# Side-chain swaps in an antibody Fv against an ArsR-type protein

The starting design is an antibody Fv modelled with its heavy-chain loops against an HTH arsR-type domain-containing protein from Actinomycetes. Every structure and binding outcome here comes from computation, with no experimental measurement.

Target sequence: MLADPTRLQLAGLLLDEEQSVSELATQLGKPVPAVSQHLAKMRMARLVTTRKVGTSVLYRVENGHVRQLVIDTIGHVEHLLDDVPAHHRAEGSAS

Starting design: VH: EVQLVESGAEVKKPGSSVKVSCMASGGTFLLYSFSWVRQAPGQGLEWMGGINALLGTANYAQKFQGRVTITADASTSTVYMELSSLRSEDTAVYYCARHYGYASPRYPAAGLGVWGQGTTVTVSS VL: QSALTQPASLSGSPGQSITISCSGSSSNIGYGDYVSWYQQHPGKAPKLIIYDVSKRPSGVSDRLSGSKSGTTASLTISGLQAEDEADYYCSSAAGDGTAVFGGGTKLTVL

Computed backbone of the complex, before any changes:
Amino acid sequence: MLADPTRLQLAGLLLDEEQSVSELATQLGKPVPAVSQHLAKMRMARLVTTRKVGTSVLYRVENGHVRQLVIDTIGHVEHLLDDVPAHHRAEGSAS
Amino acid sequence: EVQLVESGAEVKKPGSSVKVSCMASGGTFLLYSFSWVRQAPGQGLEWMGGINALLGTANYAQKFQGRVTITADASTSTVYMELSSLRSEDTAVYYCARHYGYASPRYPAAGLGVWGQGTTVTVSS
Amino acid sequence: QSALTQPASLSGSPGQSITISCSGSSSNIGYGDYVSWYQQHPGKAPKLIIYDVSKRPSGVSDRLSGSKSGTTASLTISGLQAEDEADYYCSSAAGDGTAVFGGGTKLTVL
Repeated sequence: MLADPTRLQLAGLLLDEEQSVSELATQLGKPVPAVSQHLAKMRMARLVTTRKVGTSVLYRVENGHVRQLVIDTIGHVEHLLDDVPAHHRAEGSAS
Repeated sequence: EVQLVESGAEVKKPGSSVKVSCMASGGTFLLYSFSWVRQAPGQGLEWMGGINALLGTANYAQKFQGRVTITADASTSTVYMELSSLRSEDTAVYYCARHYGYASPRYPAAGLGVWGQGTTVTVSS
Repeated sequence: QSALTQPASLSGSPGQSITISCSGSSSNIGYGDYVSWYQQHPGKAPKLIIYDVSKRPSGVSDRLSGSKSGTTASLTISGLQAEDEADYYCSSAAGDGTAVFGGGTKLTVL
């Protein structure tokens, strides 16, 4: 579920703040329907839950265990970026 | 043990550009948002813009829109601010700061919990 | 011209309490509960002392407290001490995804 870049970004945006689908879509620069489909999948997987406030639906991470999972996943992704082999960066005259 | 270490002082001519770096150590870089704040001599603090490291998206104060670019490089845990078309009024100390709390504020609303030492940029003929 | 108005200077005696005001509008302080306060000693970077209107980061004295009413935020320092002599800045989120700072208040402890 969190292997998808868009869903990981959505989970990160929801770590400490409830947000509506339109707010999340604006921050991601993506269409509301596309973001809504991601959130629906995340809700089915019990990664996020919702709360209705007036006419708005606010999304948040399901619980503290999911919050820690998201934190750990982002940390792992960052670790992989630190491990990028030097040959990915050493282009040009060394060919 | 979070630290933000900024690049060294710069002396620039009017019309040129400056790029200041801010290297973060301690914690997971992608979990945070960062801001740039400047302070002219004898003056107050002025928010220039900020960036969400996970998204790579930046917001800018209207005053600087079109002149400032903020970027992040997660592989080096470094945030950059570039200010173009420099004028004497841009003479200031430029601070990077990390937002308090994780990764999400569309707003610099959580406050700026960790600050760099500041980079003096002097613009003179 | 700061979007948030603070008094330029204030003074107080050791042991007294002082309150620094920060006046804004519905588009910033009135938008939500996103007010922060910073202390800056000469030659130093600013230090976060209050966030989310009234919360203190770890290590900040409970002599410092924050509040807001409508579009005005306040920082109260009780039991003034010499080390409280500094410049103080408020800040707030603006509803457009940006932030604004107050003009700053120089606090003198006499």

Numbering runs sequentially along each chain and follows no antibody scheme. In CDR-H1, heavy-chain Thr28, Leu30 and Leu31 lie along the target helix bearing Ile71, Ile74 and Glu78. In CDR-H2, Leu54 and Leu55 cover target Gln9 and Leu13. In CDR-H3, Tyr102 meets target Asp16, Arg67 and Ile71, while Arg106 pairs with target Glu17 and Glu23. Each candidate is built from and compared with the parent, the best design so far.

## 1. Heavy-chain N52T and L55W

In CDR-H2, Asn52 has no stable target contact, while Leu55 rests on target Gln9 and Leu13. Together the swaps are predicted to weaken binding greatly. No reliable pose emerges. Tryptophan may be too bulky here, but its effect cannot be separated from that of N52T.

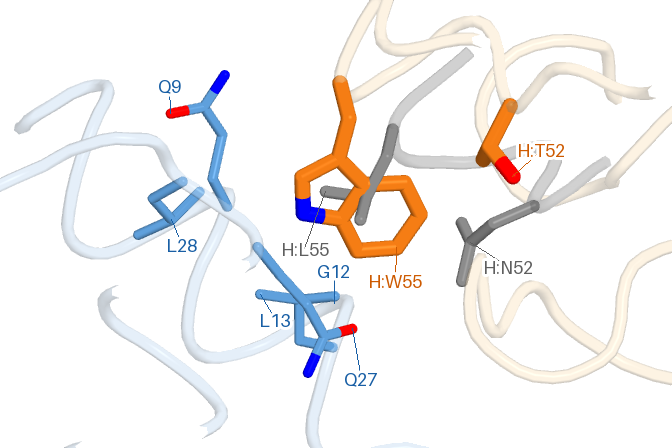
Heavy-chain L55W and N52T near target Gln9, Leu13 and Gln27, with old side chains gray, new ones orange and target residues blue. The close-ups each come from a single predicted structure, whose polar contacts are dashed; some don't hold up in repeat predictions, and the text doesn't count them.

## 2. Heavy-chain R106D

Arg106 of CDR-H3 forms salt bridges with target Glu17 and Glu23, hydrogen-bonds to Gln19 and touches Gln27. Aspartate is predicted to be very harmful. The candidate cannot be placed with confidence, but reversing the charge probably turns attraction to this acidic patch into repulsion.

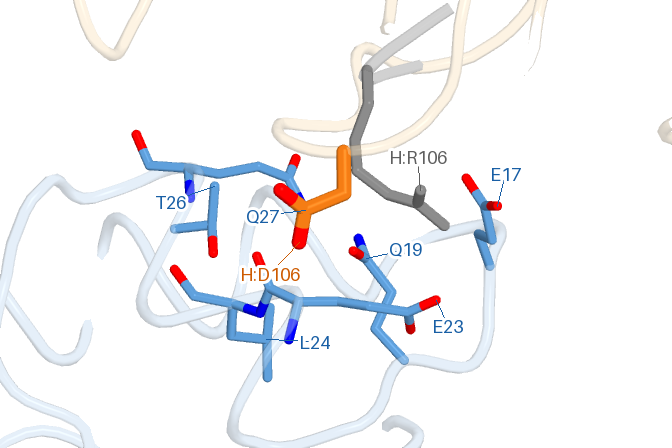
Heavy-chain R106D laid onto the parent's pose, beside target Glu17, Gln19 and Glu23.

## 3. Heavy-chain G27R

Gly27 in CDR-H1 only grazes target Glu78. Weaker binding is predicted with arginine. The pose is uncertain, so contacts offer no explanation. Despite the nearby acid, the loop may need glycine's small size or flexibility.

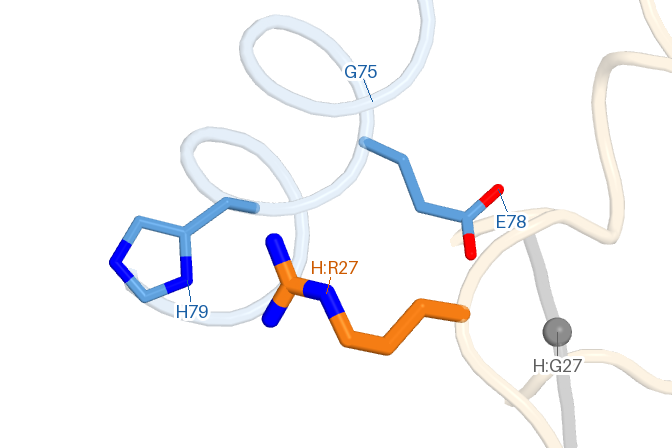
Heavy-chain G27R laid onto the parent's pose, near target Gly75, Glu78 and His79.

## 4. Heavy-chain L31I and S104L

Leu31 of CDR-H1 sits against target Ile71 and Ile74, and Ser104 of CDR-H3 brushes target Glu17. The pair is predicted to be harmful. Ile31 keeps only target Ile74, Leu104 reaches target Leu13, and light-chain Tyr34 gains a hydrogen bond to target Glu17. Losing the Ile71 contact may outweigh these gains, though either swap could be responsible.

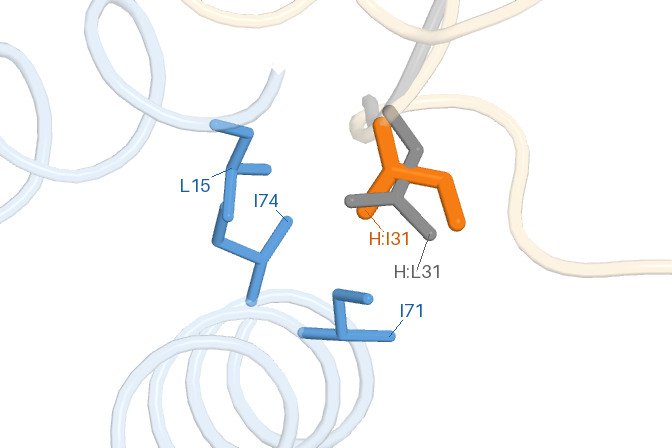
Heavy-chain L31I with target Leu15, Ile71 and Ile74.

## 5. Heavy-chain L30K

Leu30 in CDR-H1 lies on target Ile74 and Glu78, and its backbone hydrogen-bonds to that glutamate. Lysine is predicted to weaken binding. No dependable pose results. A charged side chain is probably a poor cover for the nonpolar isoleucine, even with an acid alongside.

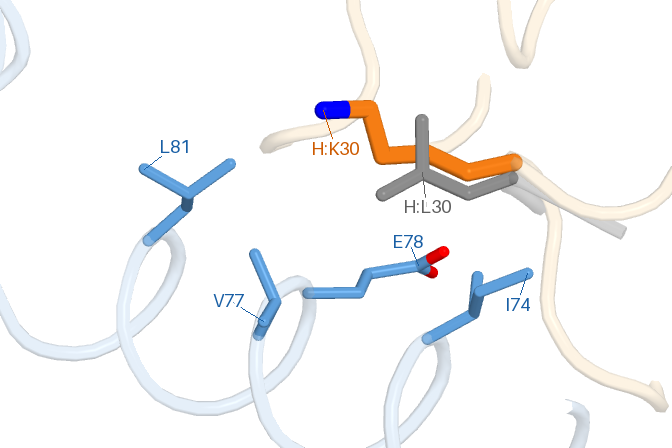
Heavy-chain L30K with target Ile74, Val77, Glu78 and Leu81.

## 6. Heavy-chain T57K and P105R

Thr57 in CDR-H2 and Pro105 in CDR-H3 make only glancing contact with target Gln27 and Glu17, respectively. This candidate is predicted to strengthen binding and replaces the starting design as the parent. Lys57 lies against target Gln27 and hydrogen-bonds to the backbone of Thr26 and Gln27, near a helix end where carbonyls can accept an amine. Arg105 still only skims target Glu17, although its charge may suit the acidic surroundings. Neither swap can be credited alone.

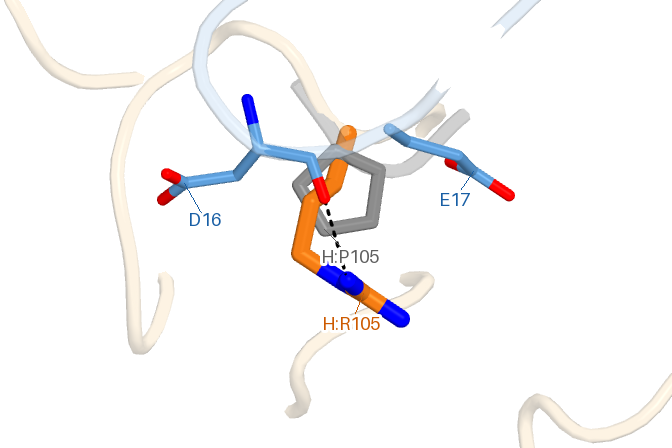
Heavy-chain P105R with target Asp16 and Glu17.

## 7. Heavy-chain L55I and H99S

Leu55 of CDR-H2 now touches target Gln9, Leu13 and Gln27, while His99 of CDR-H3 has no lasting target contact. The swaps are predicted to be helpful, and both carry forward. Ile55 trades target Gln27 for Leu28, plausibly a better hydrophobic match. Heavy-chain Lys57 also stops resting on Gln27. Ser99 makes no steady contact, so any contribution from it is likely indirect.

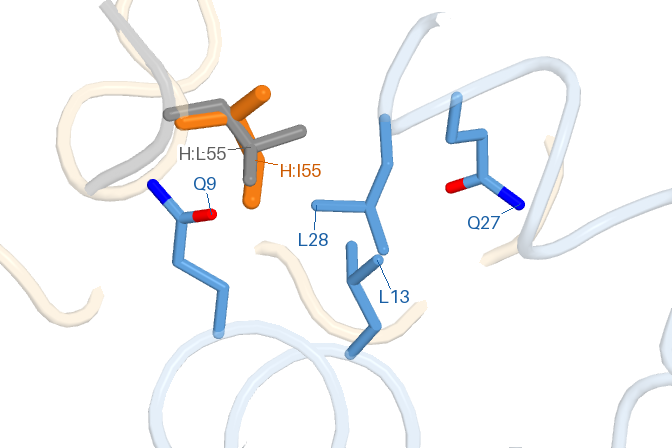
Heavy-chain L55I with target Gln9, Leu13, Gln27 and Leu28.

## 8. Heavy-chain F29V and K57S

The backbone of Phe29 in CDR-H1 hydrogen-bonds to target Glu78, and Lys57 in CDR-H2 bonds to the backbone of target Thr26. Predicted binding weakens sharply. Val29 keeps its bond, but Ser57 has no stable contact and heavy-chain Thr28 leaves target Ile74 and Glu78. Phenylalanine may support the shape of CDR-H1, and serine is probably too short to replace lysine.

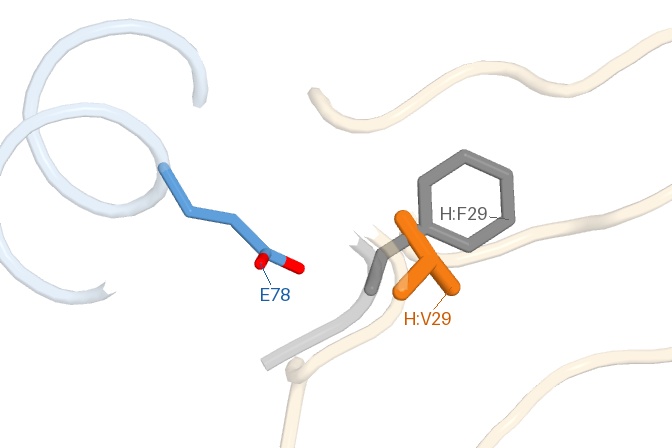
Heavy-chain F29V with target Glu78.

## 9. Heavy-chain L30W and L31I

These CDR-H1 leucines share target Ile74, with Leu30 also on target Glu78 and Leu31 on target Ile71. Replacing both is predicted to be very harmful. The pose shifts, and Trp30 extends to target Val77 and Leu81 while CDR-H2 picks up target Gly12 and Gln27. However, Ile31 loses target Ile71, and heavy-chain Thr28 loses target Ile74. The added contacts seem to come at the expense of the original fit.

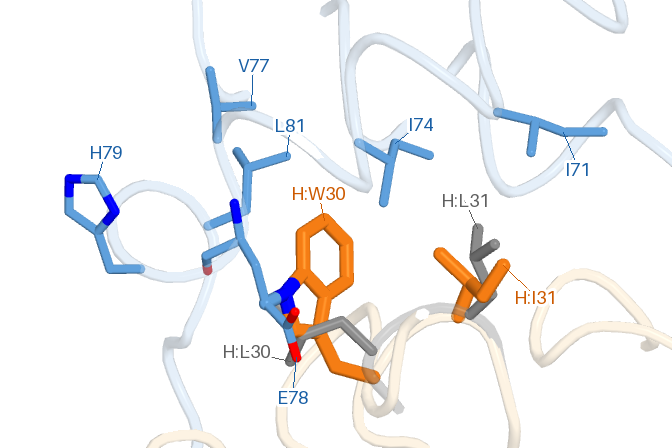
Heavy-chain L30W and L31I with the parent laid onto the new pose, beside target Ile71, Ile74, Val77, Glu78 and Leu81.

## 10. Heavy-chain S104G

In this parent, Ser104 of CDR-H3 contacts target Leu13, Leu15 and Asp16 and hydrogen-bonds to the Asp16 backbone. Glycine is predicted to strengthen binding, and the candidate becomes the parent. Gly104 forms backbone-to-backbone hydrogen bonds with target Asp16 and Glu17, and heavy-chain Tyr102 regains contact with target Arg67. Removing the side chain probably lets the two loops approach closely enough to pair.

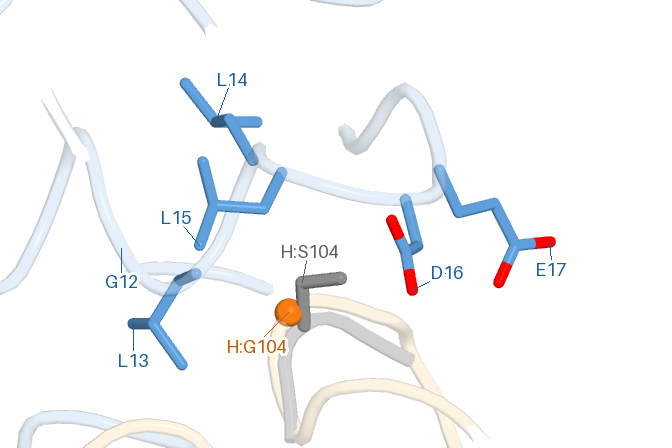
Heavy-chain S104G with target residues Gly12 through Glu17.

## 11. Heavy-chain R105A and R106N

Both CDR-H3 arginines now form salt bridges with target Glu17. Arg105 also pairs its backbone with that of target Leu13, and Arg106 engages target Glu18, Gln19 and Glu23. The swaps are predicted to weaken binding severely. Ala105 has only a backbone bond to target Glu17, Asn106 scarcely reaches target Gln27, and heavy-chain Gly104 loses its backbone bonds. The charge pairs likely help hold the whole loop in place.

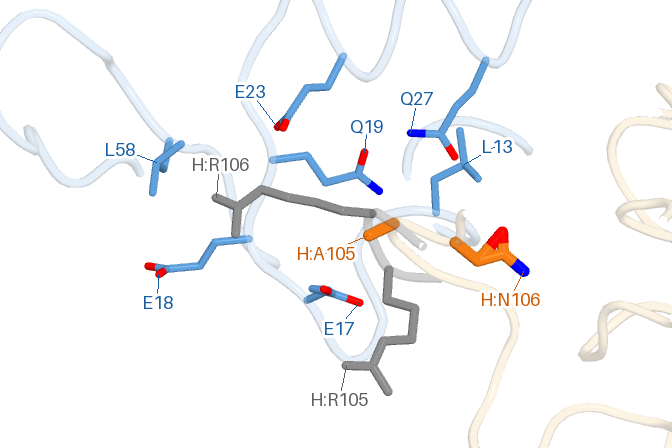
Heavy-chain R105A and R106N with target Leu13, Glu17, Glu23 and Gln27.

## 12. Heavy-chain T28W and G104I

Thr28 in CDR-H1 rests on target Ile74 and Glu78, while Gly104 in CDR-H3 pairs with the target backbone at Asp16 and Glu17. Much weaker binding is predicted. Trp28 exchanges target Ile74 for Gly75. Ile104 touches target Gly12 and Leu13 without the backbone pairing, and heavy-chain Tyr102 loses target Leu15 and Asp16. Bulk at position 104 may pry the loops apart, though T28W could also contribute.

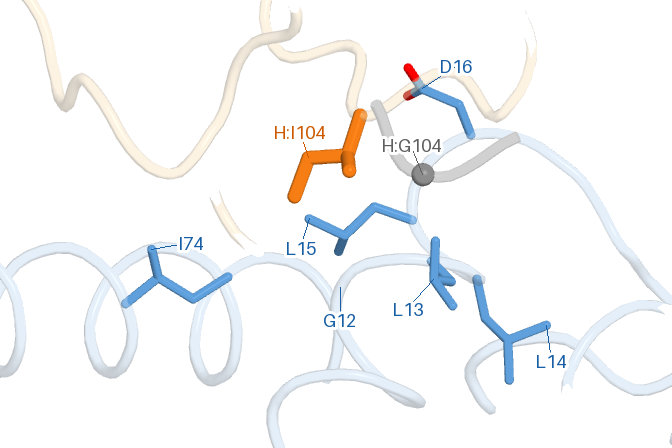
Heavy-chain G104I with target Gly12, Leu13, Leu15 and Asp16.

## 13. Heavy-chain L54V and G104P

Leu54 of CDR-H2 spans target Gln9 and Ile74, with a backbone bond to Gln9, and Gly104 bonds to target Asp16 and Glu17. This combination is predicted to be strongly harmful. Val54 keeps Gln9 but misses Ile74. Pro104 only grazes target Gly12 and Leu15, and heavy-chain Tyr102 again loses target Leu15 and Asp16. Proline is rigid and has no amide hydrogen, which likely prevents the pairing, although the swaps are not separated.

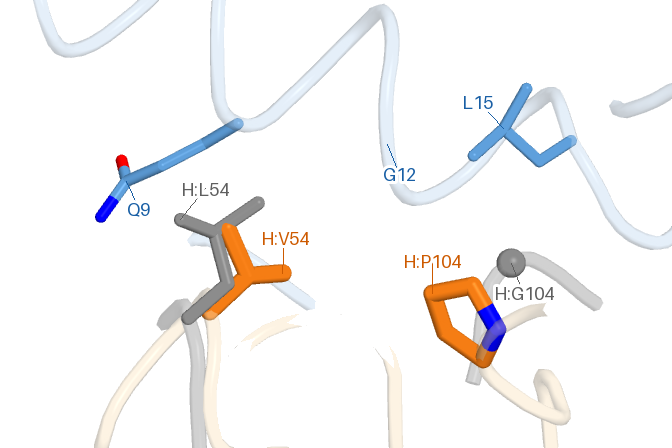
Heavy-chain G104P and L54V with the parent laid onto the new pose, near target Gln9, Gly12 and Leu15.

## 14. Heavy-chain Y102L and G104S

In CDR-H3, Tyr102 lies across target Leu15, Asp16, Arg67 and Ile71, near the bonds from Gly104 to target Asp16 and Glu17. The candidate is predicted to weaken binding greatly. Leu102 retains only Asp16 and Ile71, Ser104 hardly meets Glu17, and heavy-chain Arg106 loses hydrogen bonds to target Glu17 and Glu18 along with its Gln19 contact. Candidate 10 suggests that restoring serine is costly, so the tyrosine's own share is unclear.

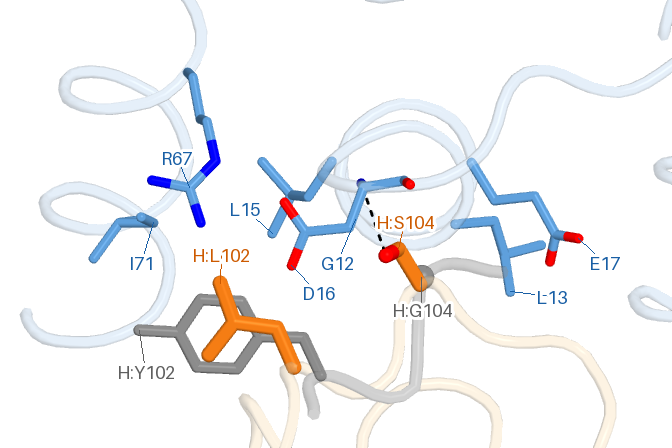
Heavy-chain Y102L and G104S with target Leu15, Asp16, Glu17, Arg67 and Ile71.

## 15. Heavy-chain L54S

Leu54 of CDR-H2 bridges two target helices through Gln9 and Ile74. Serine is predicted to be very harmful. It keeps only the backbone bond to Gln9, the pose moves, and heavy-chain Gly104 and Arg106 lose backbone bonds to the target's acidic loop. The leucine's packing probably steadies the orientation on which CDR-H3 depends.

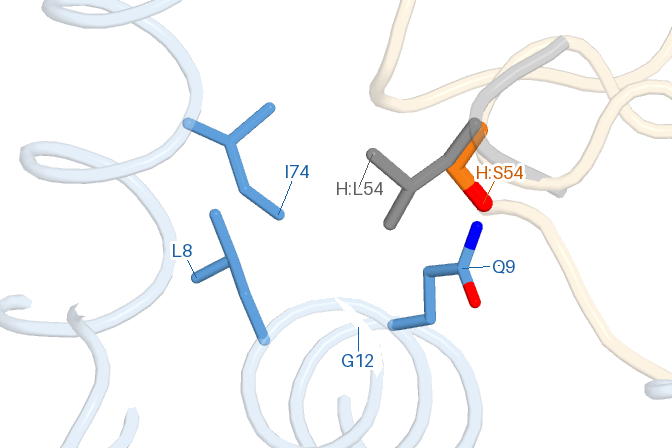
Heavy-chain L54S with target Leu8, Gln9, Gly12 and Ile74.

## 16. Heavy-chain L30F and R105P

Leu30 in CDR-H1 covers target Ile74 and Glu78. Arg105 in CDR-H3 bonds to the backbone of target Leu13 and forms a salt bridge with target Glu17. A large weakening of binding is predicted. Phe30 adds target Leu81, but Pro105 merely brushes target Glu17 and Gln27. Heavy-chain Gly104 loses its pairing, and Arg106 leaves target Gln19. Proline's lack of a charge and an amide hydrogen is a plausible cause, though the larger ring at position 30 may share the blame.

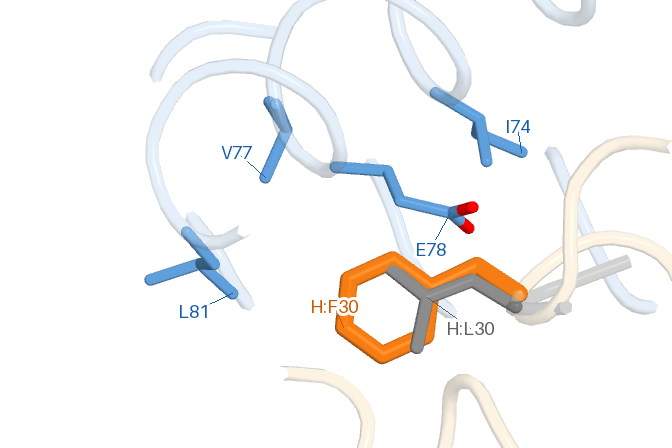
Heavy-chain L30F with target Ile74, Val77, Glu78 and Leu81.

## 17. Heavy-chain T28K

Thr28 of CDR-H1 nestles against target Ile74 and Glu78. With lysine, predicted binding is far weaker. Lys28 makes a backbone bond to Glu78 but no salt bridge, and the packing disappears. Heavy-chain Tyr102 and Arg105 also lose packing against target Arg67 and Glu17, respectively. A compact side chain appears to fit this spot better than a long one.

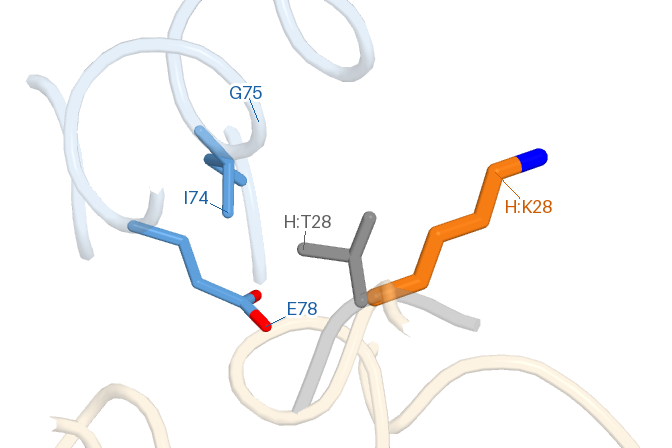
Heavy-chain T28K with target Ile74, Gly75 and Glu78.

## The final design and what the target favors

Candidate 10 is the best overall. It carries heavy-chain L55I, T57K, H99S, S104G and P105R, and is predicted to bind much more strongly than the starting design, with a confidently modelled interface.

Final design: VH: EVQLVESGAEVKKPGSSVKVSCMASGGTFLLYSFSWVRQAPGQGLEWMGGINALIGKANYAQKFQGRVTITADASTSTVYMELSSLRSEDTAVYYCARSYGYAGRRYPAAGLGVWGQGTTVTVSS VL: QSALTQPASLSGSPGQSITISCSGSSSNIGYGDYVSWYQQHPGKAPKLIIYDVSKRPSGVSDRLSGSKSGTTASLTISGLQAEDEADYYCSSAAGDGTAVFGGGTKLTVL

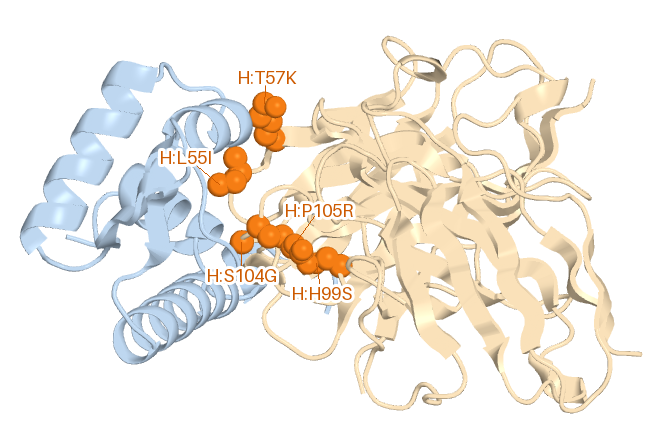
The final complex, with the target pale blue, the binder pale orange and side chains that differ from the start as orange spheres.

At the target's acidic patch, the predictions favor glycine at heavy-chain position 104 for backbone pairing with target Asp16 and Glu17, followed by arginines at 105 and 106 to meet target Glu17 and Glu23. Heavy-chain Tyr102 supplies a broad aromatic contact, and light-chain Tyr34 hydrogen-bonds to target Glu17.

On the target's helices, they favor heavy-chain side chains of moderate size: compact Thr28 and leucines at 30, 31 and 54 around target Ile74, and Ile55 against target Leu13 and Leu28. The backbones of heavy-chain Phe29 and Leu30 hold target Glu78, and Lys57 ends up against target Gly29. Support for the side chains at heavy-chain positions 29, 31, 55, 57, 102 and 105 comes only from paired swaps.

In the heavy chain, the predictions argue against negative charge at 106, positive charge at 27, 28 or 30, a small polar residue at 54, and any of the side chains tried at 104. Candidates with large aromatics at 28, 30 or 55 also fare poorly, though each carries a second swap. Extra contact is not favored when it disturbs the fit around target Ile74 or the backbone pairing of CDR-H3.